The target was a HicA family toxin of a type II toxin-antitoxin system from Actinomycetes.

Target sequence (residues cited without a prefix): MTRNQEILKKLRKAARSAGCSFEFSRSGGSHDIYDLDGVMIVIPRHREINELTTLSIYKAAESKLGKKWWR

Starting antibody Fv (heavy chain H:, light chain L:, each numbered sequentially): VH: EVQLVQSGAEVKKPGDSLKISCKGSGYDFTDYPIGWVRQKPGKGLEWMGIIYVYDSNTRYSPSSLGQVSISVDKSISTAYLQWSSLKASDTAMYYCARRGQRESTPYLSAAYDYWGQGTLVTVSS VL: QSVLTQPPSVSAAPGQKVTISCSGSNSNIGDNIVSWYQQLPETAPKLLIYENSKRPSGIPDRFSGSKSGTSATLGITGLQTGDEADYYCGTRDSSLKAGVFGTGTKVTVL

Predicted complex (target, then binder):
């Protein structure tokens, strides 16, 4: 399990280095939607997020942040 | 060894179409954005636009939007810059450059770490 | 489009130090990382400094970079004739969502 706040912190740090904006866009039903420089990143609102979902979130950002950027 | 090799110099007339190329080798081409930079004779560097190769997402400077097209063919690791109708003011050196210095972090940095040799485009009547 | 302003030229004798300023705004230098590029005569640009102050492998430590507020600075110590080139700062402008380069500075070794 990975904390929601850890996922957001990791995305913000990588986006700053990559020269990409990372901004809250809107809330959905059970998710918050962030705009990573034109790519929508969907993050569950749960405090703890399972590892498969965490990996899916990181992979959605690969085009902007680099292949396997979270490792 | 990372290399960006650009197509050869072009001599054209106003109204001609043109497509110049930038072939990347020595790295996973889809993992890094490619930017295009123009340098008119005796002038500085001017950012034209960028393509995120993985998903073909593009962005243009205000001066380049609607004037050129940036594209990629992933199967041959090649990015393109294309005009449908050249103007004399398009005379310049055109560089492609890879964005993403990764020496200090596992993620891309917003710096152009490898550059092509340039393609000189001369447009005259 | 926002322009990052640099002095047109600087000069010094061999062995001396030069500094090159790059003045911008909150939407570019203020909010974004800065890189520096060297363009030797008749050549493509080469990355000199990334992430404000870091040097790629192969760039000697006599080249240094820093950023404060909306300005960035490139320092060159131990100036050599091989350093005669044009130097450009580069960053992103968040309002334009586009890359921008500085106006360029020609370094002359006297």
């Amino acid at each position: 399990m990975t904390r929601n706040q850890e996922i957001l912190k990791k995305l913000r740090k990588a986006a700053r280095s990559a020269g990409c904006s990372f901004e809250f866009s809107r809330s959905g039903g059970s998710h918050d939607i962030y705009d990573l420089d034109g790519v929508m990143i969907v993050i569950p609102r749960h405090r703890e997020i399972n590892e498969l979902t965490t990996l899916s979130i990181y992979k959605a950002a690969e085009s902007k942040l680099g292949k396997k950027w979270w490792r | 060894e990372v290399q960006l090799v650009q197509s050869g110099a072009e001599v054209k007339k106003p109204g001609d179409s043109l497509k110049i190329s930038c072939k990347g080798s020595g790295y996973d081409f889809t993992d890094y954005p490619i930017g295009w930079v123009r340098q008119k004779p005796g002038k500085g560097l001017e950012w034209m636009g960028i393509i995120y190769v993985y998903d073909s997402n593009t962005r243009y400077s205000p001066s380049s939007l609607g004037q050129v097209s940036i594209s990629v063919d992933k199967s041959i690791s090649t990015a393109y810059l294309q005009w449908s109708s050249l103007k004399a003011s398009d005379t310049a050196m055109y560089y492609c450059a890879r964005r993403g210095q990764r020496e200090s972090t596992p993620y891309l940095s917003a710096a152009y770490d490898y550059w092509g040799q340039g393609t000189l485009v001369t447009v005259s009547s | 489009q926002s322009v990052l302003t640099q002095p047109p030229s600087v000069s010094a004798a061999p062995g001396q130090k030069v500094t090159i300023s790059c003045s911008g705004s909150n939407s570019n230098i203020g909010d974004n990382i800065v890189s520096w590029y060297q363009q030797l005569p008749e050549t493509a640009p080469k990355l000199l400094i990334y992430e404000n102050s870091k040097r790629p492998s192969g760039i000697p430590d006599r080249f240094s970079g820093s950023k404060s507020g909306t300005s960035a600075t490139l320092g060159i110590t131990g100036l050599q004739t091989g350093d005669e080139a044009d130097y450009y700062c580069g960053t992103r402008d968040s309002s334009l969502k586009a890359g921008v380069f500085g106006t360029g500075t020609k370094v002359t070794v006297l």

All structures and binding changes described here were computational predictions, not experimental observations.

## Round 1: H:R102Y

Following H:R102Y, the antibody was predicted to bind about as tightly as the starting design. The CDR-H3 arginine had hydrogen-bonded to the K67 backbone, whereas tyrosine made no lasting contact. The H:D28 salt bridge to K67 and the H:P106 contact with R71 also disappeared, although H:R59 no longer lay near the like-charged K64. The lost interactions appeared dispensable or offset, and the starting design remained the current lead.

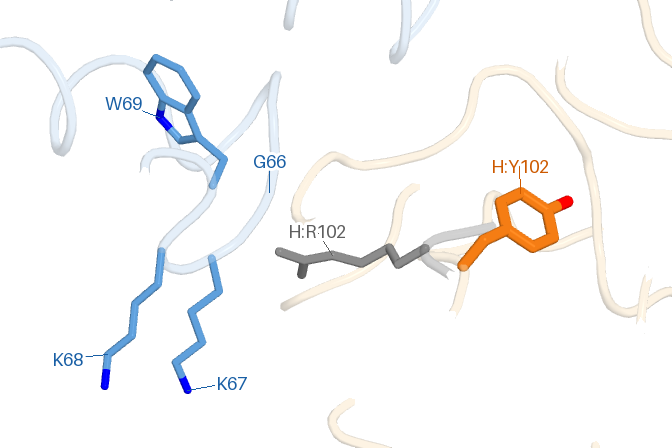
H:R102Y near target G66, K67, K68 and W69, with the old side chain in gray, the new one in orange and target residues in blue. Only one of the repeated predictions is pictured each time, with dashes for its possible hydrogen bonds; the text counts only contacts that most of the models share.

## Round 2: H:A110Q

H:A110Q seemed to leave predicted affinity lower and was discarded. This CDR-H3 alanine had rested against A18 and formed a main-chain hydrogen bond with S17. The variant could not be placed reliably, but so close an approach to the target helix probably left little room for glutamine.

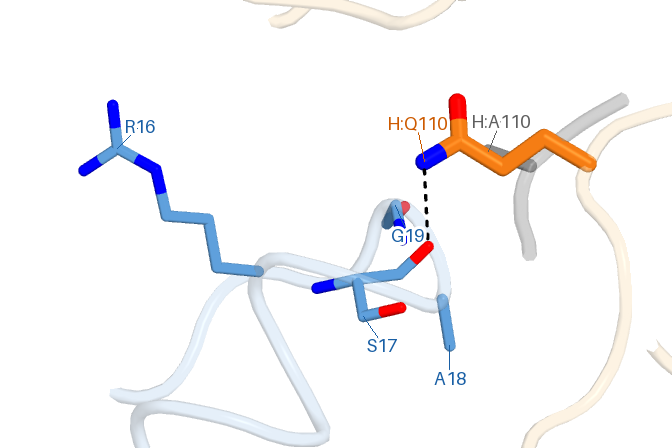
H:A110Q near target R16, S17, A18 and G19.

## Round 3: H:Y52W

H:Y52W appeared to improve modelled binding and became the current lead. Both aromatic residues at this CDR-H2 position lay against K64, and the larger indole may have covered the lysine's aliphatic stem better. The gain came despite the loss of a hydrogen bond from H:R59 to the D37 backbone.

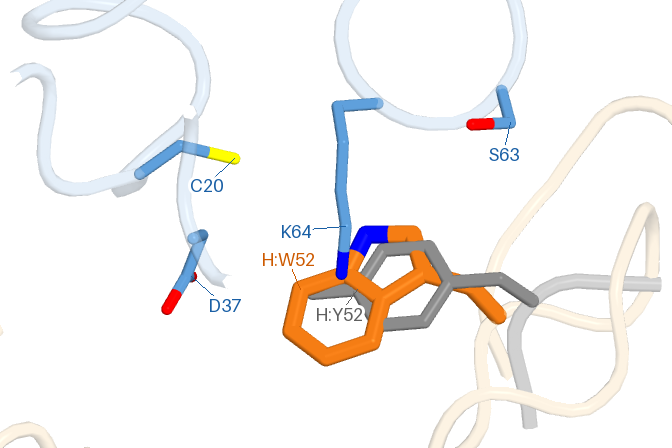
H:Y52W near target C20, D37, S63 and K64.

## Round 4: H:D55N

The predicted effect of H:D55N was strongly detrimental, and it was rejected. The CDR-H2 aspartate had hydrogen-bonded to S63, while the variant's binding mode was uncertain. Because asparagine is similar in size, the result suggested a need for the charged carboxylate, a stronger hydrogen-bond acceptor.

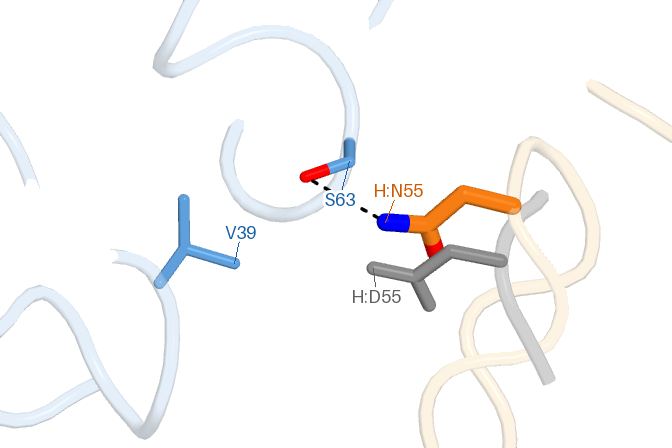
H:D55N near target V39 and S63.

## Round 5: H:W52Y+H:P106E

For H:W52Y+H:P106E, predicted affinity fell sharply, and neither mutation was kept. H:W52 had covered K64, and H:P106 in CDR-H3 had rested against W69 and R71. No dependable complex emerged. Since the starting design had accommodated H:Y52, glutamate was the likelier cause of the disruption, perhaps because it removed a rigid, nonpolar partner for W69.

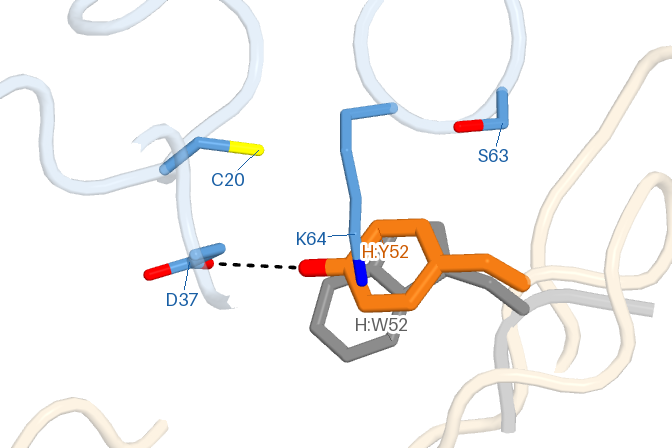
H:W52Y near target C20, D37, S63 and K64.

## Round 6: H:W52D

The H:W52D mutant looked like a large step backward in the predictions and was dropped. Aspartate removed the ring that lay against K64, and the antibody's position became uncertain. An aromatic surface seemed more useful beside this lysine than a short side chain of opposite charge.

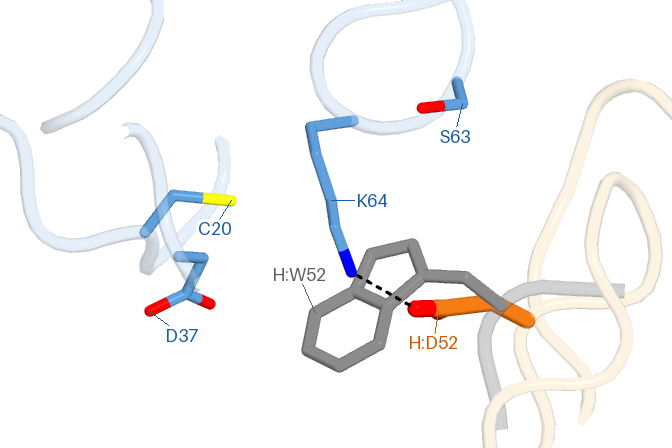
H:W52D near target C20, D37, S63 and K64.

## Round 7: H:Y54R+L:I33L

Following H:Y54R+L:I33L, the antibody was expected to bind more tightly, and the pair entered the current lead. In CDR-H2, arginine preserved tyrosine's contact with S63. In CDR-L1, leucine lay against R16, whereas isoleucine had touched S17. Framework residue L:K67 also came near the like-charged R16. A better fit along the helix may have outweighed that repulsion, but neither mutation could be credited alone.

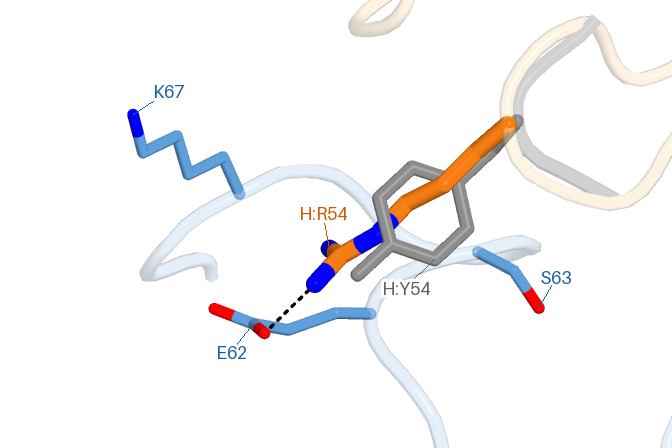
H:Y54R near target E62, S63 and K67.

## Round 8: H:D55N

Applied to the updated lead, H:D55N seemed to leave predicted affinity far lower and was again rejected. The aspartate had still hydrogen-bonded to S63, and the variant again lacked a reliable binding mode. The repeat supported a preference for the carboxylate, whether position H:54 held tyrosine or arginine.

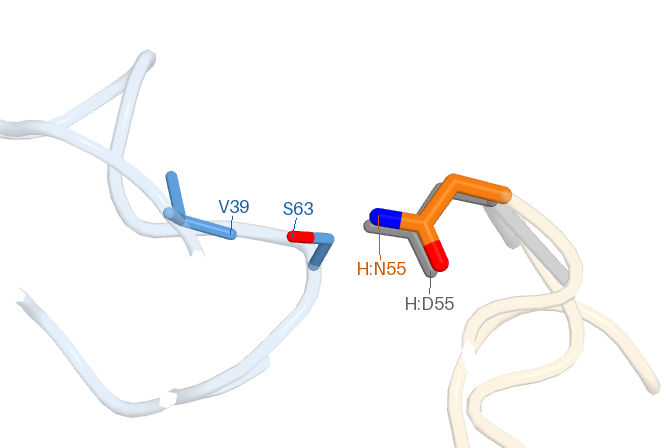
H:D55N, laid onto the earlier design's pose, near target V39 and S63.

## Round 9: H:R99G+L:L33F

H:R99G+L:L33F appeared to impair modelled binding severely and was discarded. H:R99 in CDR-H3 had hydrogen-bonded to the A18 backbone at the end of a helix, and L:L33 had rested against R16. The variant could not be positioned with confidence. Glycine removed the donor side chain and phenylalanine may have crowded R16, so either could have been responsible.

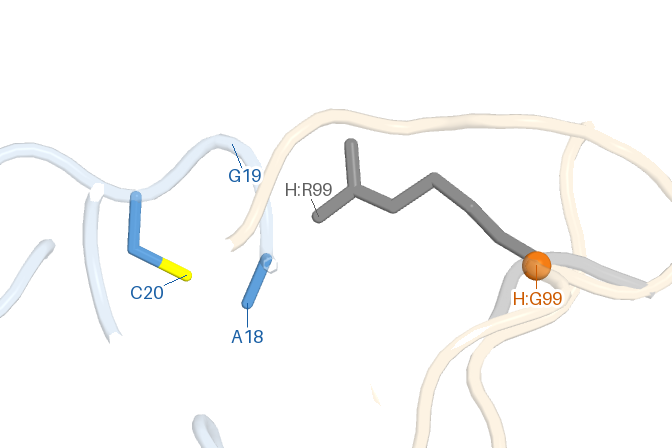
H:R99G, laid onto the earlier design's pose, near target A18, G19 and C20.

## Round 10: H:R59W+L:D31E

The computed effect of H:R59W+L:D31E was highly unfavorable, leaving the current lead unchanged. In CDR-H2, tryptophan gave up arginine's salt bridge with D37 and found no stable replacement. In CDR-L1, a backbone hydrogen bond between L:D31 and R16 gave way to a marginal contact. H:R102 also lost its bond to the K67 backbone. Losing the charge pair was a plausible cause, though it was not isolated.

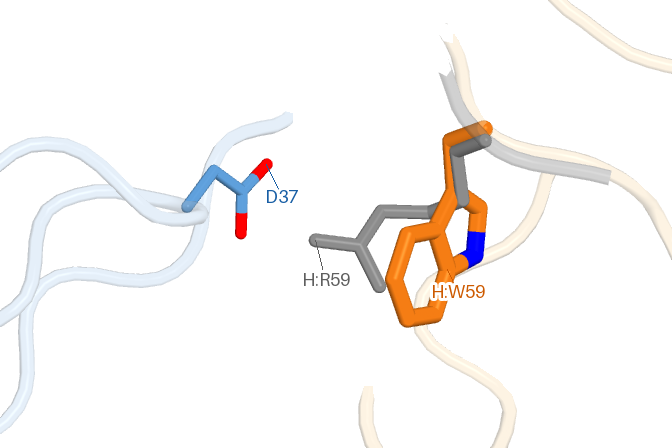
H:R59W near target D37.

## Round 11: H:D31E+H:S109A

Predicted affinity dropped steeply for H:D31E+H:S109A, and the pair was not retained. H:D31 in CDR-H1 had lain against K67, while H:S109 in CDR-H3 had only grazed S17 and A18. The variant gave no trustworthy arrangement, and the earlier contacts did not explain so large a penalty for such conservative mutations.

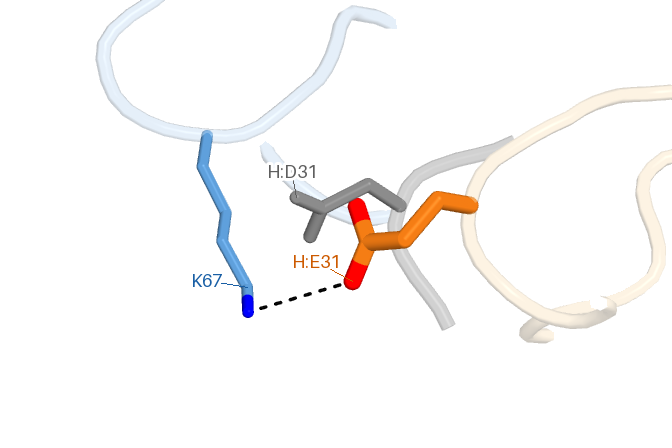
H:D31E near target K67.

## Round 12: H:R59Y+H:Y107F

The H:R59Y+H:Y107F mutant looked like a major setback in the model and was set aside. H:R59 had paired with D37, and H:Y107 in CDR-H3 had nestled against A14, S17 and W69. The new complex was poorly defined. As in round 10, an aromatic residue could not supply arginine's charge, although a cost from removing the H:Y107 hydroxyl remained possible.

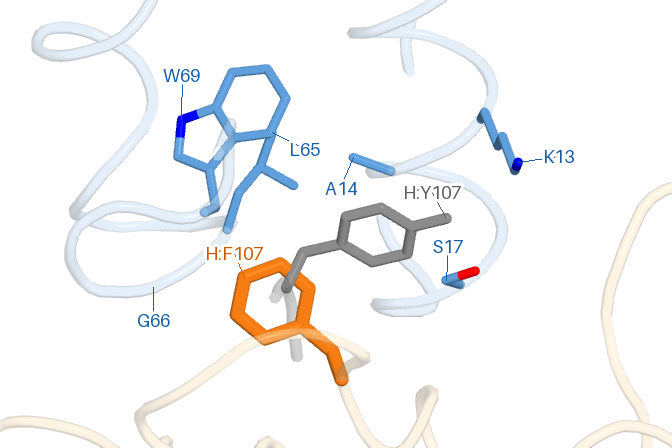
H:Y107F near target K13, A14, S17, L65, G66 and W69.

## Round 13: H:L108Y

Following H:L108Y, the antibody was predicted to bind less tightly, so leucine stayed. This CDR-H3 position kept its backbone hydrogen bonds with S17, A18 and L65 and its packing against L65 and G66. Tyrosine additionally pressed against A18 and K64. The extra contact brought no predicted benefit, perhaps because the larger, more polar side chain fitted poorly between the helix ends.

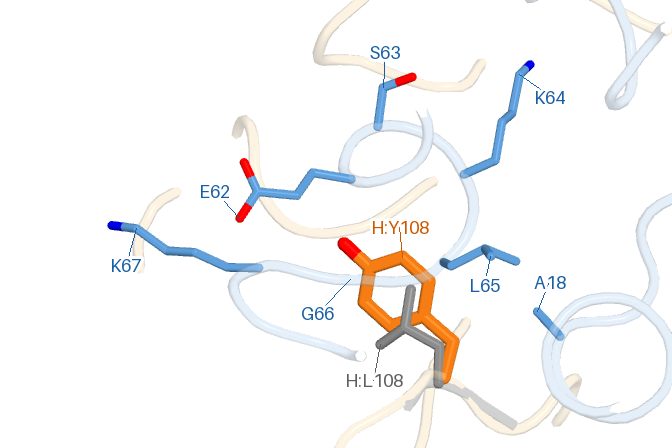
H:L108Y near target A18, K64, L65 and G66.

## Round 14: L:N52D

L:N52D seemed to leave predicted affinity higher and joined the current lead. Neither residue at this CDR-L2 position touched the target consistently, so direct contacts did not explain the gain. The added negative charge may have complemented the lysine- and arginine-rich target from a distance.

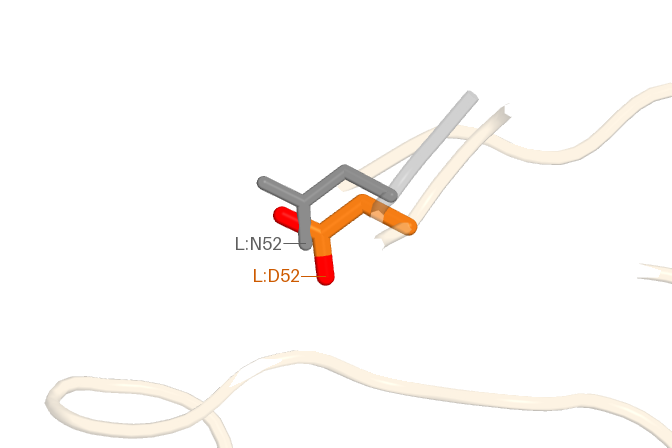
L:N52D, with no target residue close enough to be drawn.

## Round 15: L:L33Q+L:R92S

L:L33Q+L:R92S appeared to weaken modelled binding greatly and was rejected. Leucine had packed against R16, but glutamine only brushed R16 and S17. In CDR-L3, arginine had lain against G19 and hydrogen-bonded to its backbone, which serine scarcely reached. L:E51 lost its hydrogen bond to S17, and L:K67 was no longer near R16. Together, the mutations seemed to loosen the light chain's hold on this helix end.

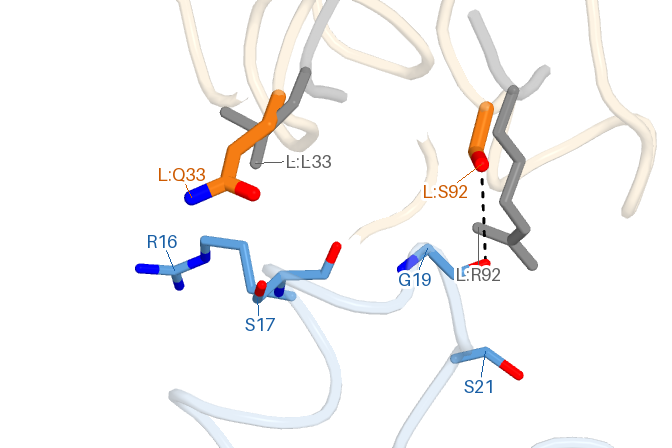
L:L33Q+L:R92S near target R16, S17, G19 and S21.

## Round 16: H:Y107F

The predicted effect of H:Y107F alone was roughly neutral, and the current lead kept tyrosine. Phenylalanine preserved the contacts with A14, S17 and W69 and also reached K13. The ring therefore seemed to matter more than the hydroxyl, pointing to H:R59Y as the likelier source of the loss in round 12.

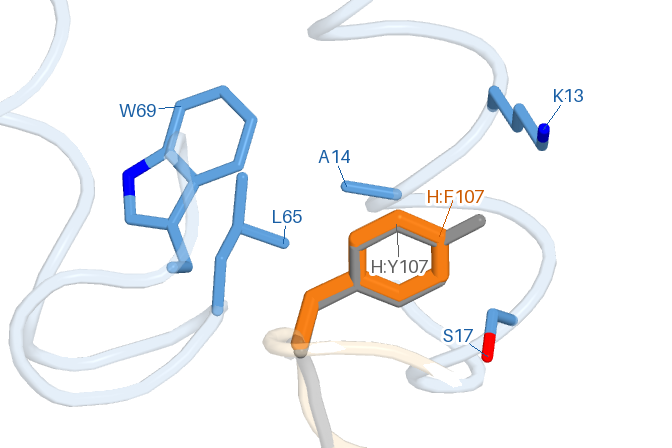
H:Y107F near target K13, A14, S17, L65 and W69.

## Round 17: H:R102T+L:G99Y

Predicted affinity rose for H:R102T+L:G99Y, which became the current lead. Threonine gave up arginine's hydrogen bond to the K67 backbone and only skimmed S17, while H:P106 lost contact with R71. Position L:99 in CDR-L3 made no persistent target contact before or after. These contacts did not account for the gain, and neither mutation was isolated. Tyrosine may have steadied the loop, while round 1 suggested that removing the arginine was not in itself enough.

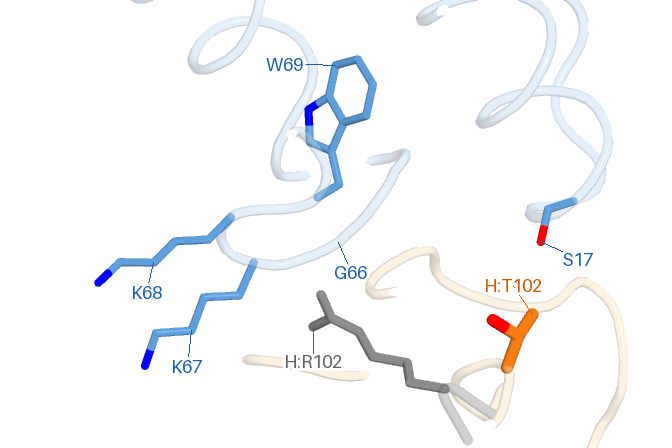
H:R102T near target S17, G66, K67, K68 and W69.

## Round 18: H:W52M+H:L108F

The H:W52M+H:L108F mutant looked like a substantial step backward in the predictions and was discarded. H:W52 had covered K64, and H:L108 had packed against L65 and G66 while its backbone bridged the helix ends. No reliable complex was obtained. Both losing the ring at H:52 and adding one at H:108 resembled earlier unfavorable changes, so either may have contributed.

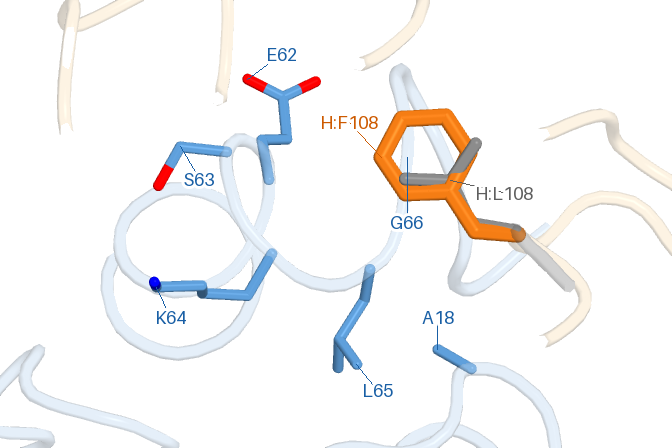
H:L108F near target A18, K64, L65 and G66.

## Final design and target preferences

The best design, from round 17, carried H:Y52W+H:Y54R+H:R102T+L:I33L+L:N52D+L:G99Y. It was predicted to bind far better than the starting antibody, with a confidently modelled interface.

Final sequence: VH: EVQLVQSGAEVKKPGDSLKISCKGSGYDFTDYPIGWVRQKPGKGLEWMGIIWVRDSNTRYSPSSLGQVSISVDKSISTAYLQWSSLKASDTAMYYCARRGQTESTPYLSAAYDYWGQGTLVTVSS VL: QSVLTQPPSVSAAPGQKVTISCSGSNSNIGDNLVSWYQQLPETAPKLLIYEDSKRPSGIPDRFSGSKSGTSATLGITGLQTGDEADYYCGTRDSSLKAYVFGTGTKVTVL

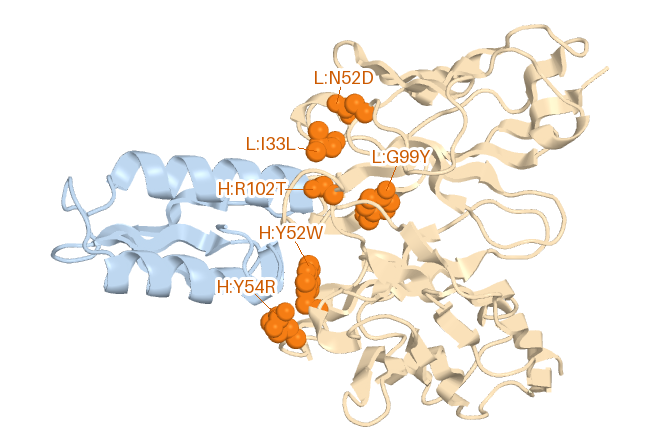
The final complex, with the target in pale blue, the antibody in pale orange and side chains that differ from the start as orange spheres.

The predictions favored a CDR-H3 that held the helix ends at S17, A18 and L65 through backbone hydrogen bonds, with leucine at H:108 and a small residue at H:110. An aromatic ring at H:107, with or without a hydroxyl, suited the surface formed by K13, A14, S17 and W69, alongside proline at H:106. In CDR-H2, the preferred partners were tryptophan at H:52 for K64, aspartate at H:55 for S63 and arginine at H:59 for D37.

The best design also retained H:R99 and L:R92 as donors to the A18 and G19 backbone, and L:L33 against R16, although these positions were changed only in pairs. Aspartate at L:52 was favored without direct contact, whereas the H:R102 bond to K67 was expendable. The predictions argued against enlarging H:108 or H:110, neutralizing H:D55, exchanging H:R59 for an aromatic residue, or giving up the ring at H:52 for an acidic side chain.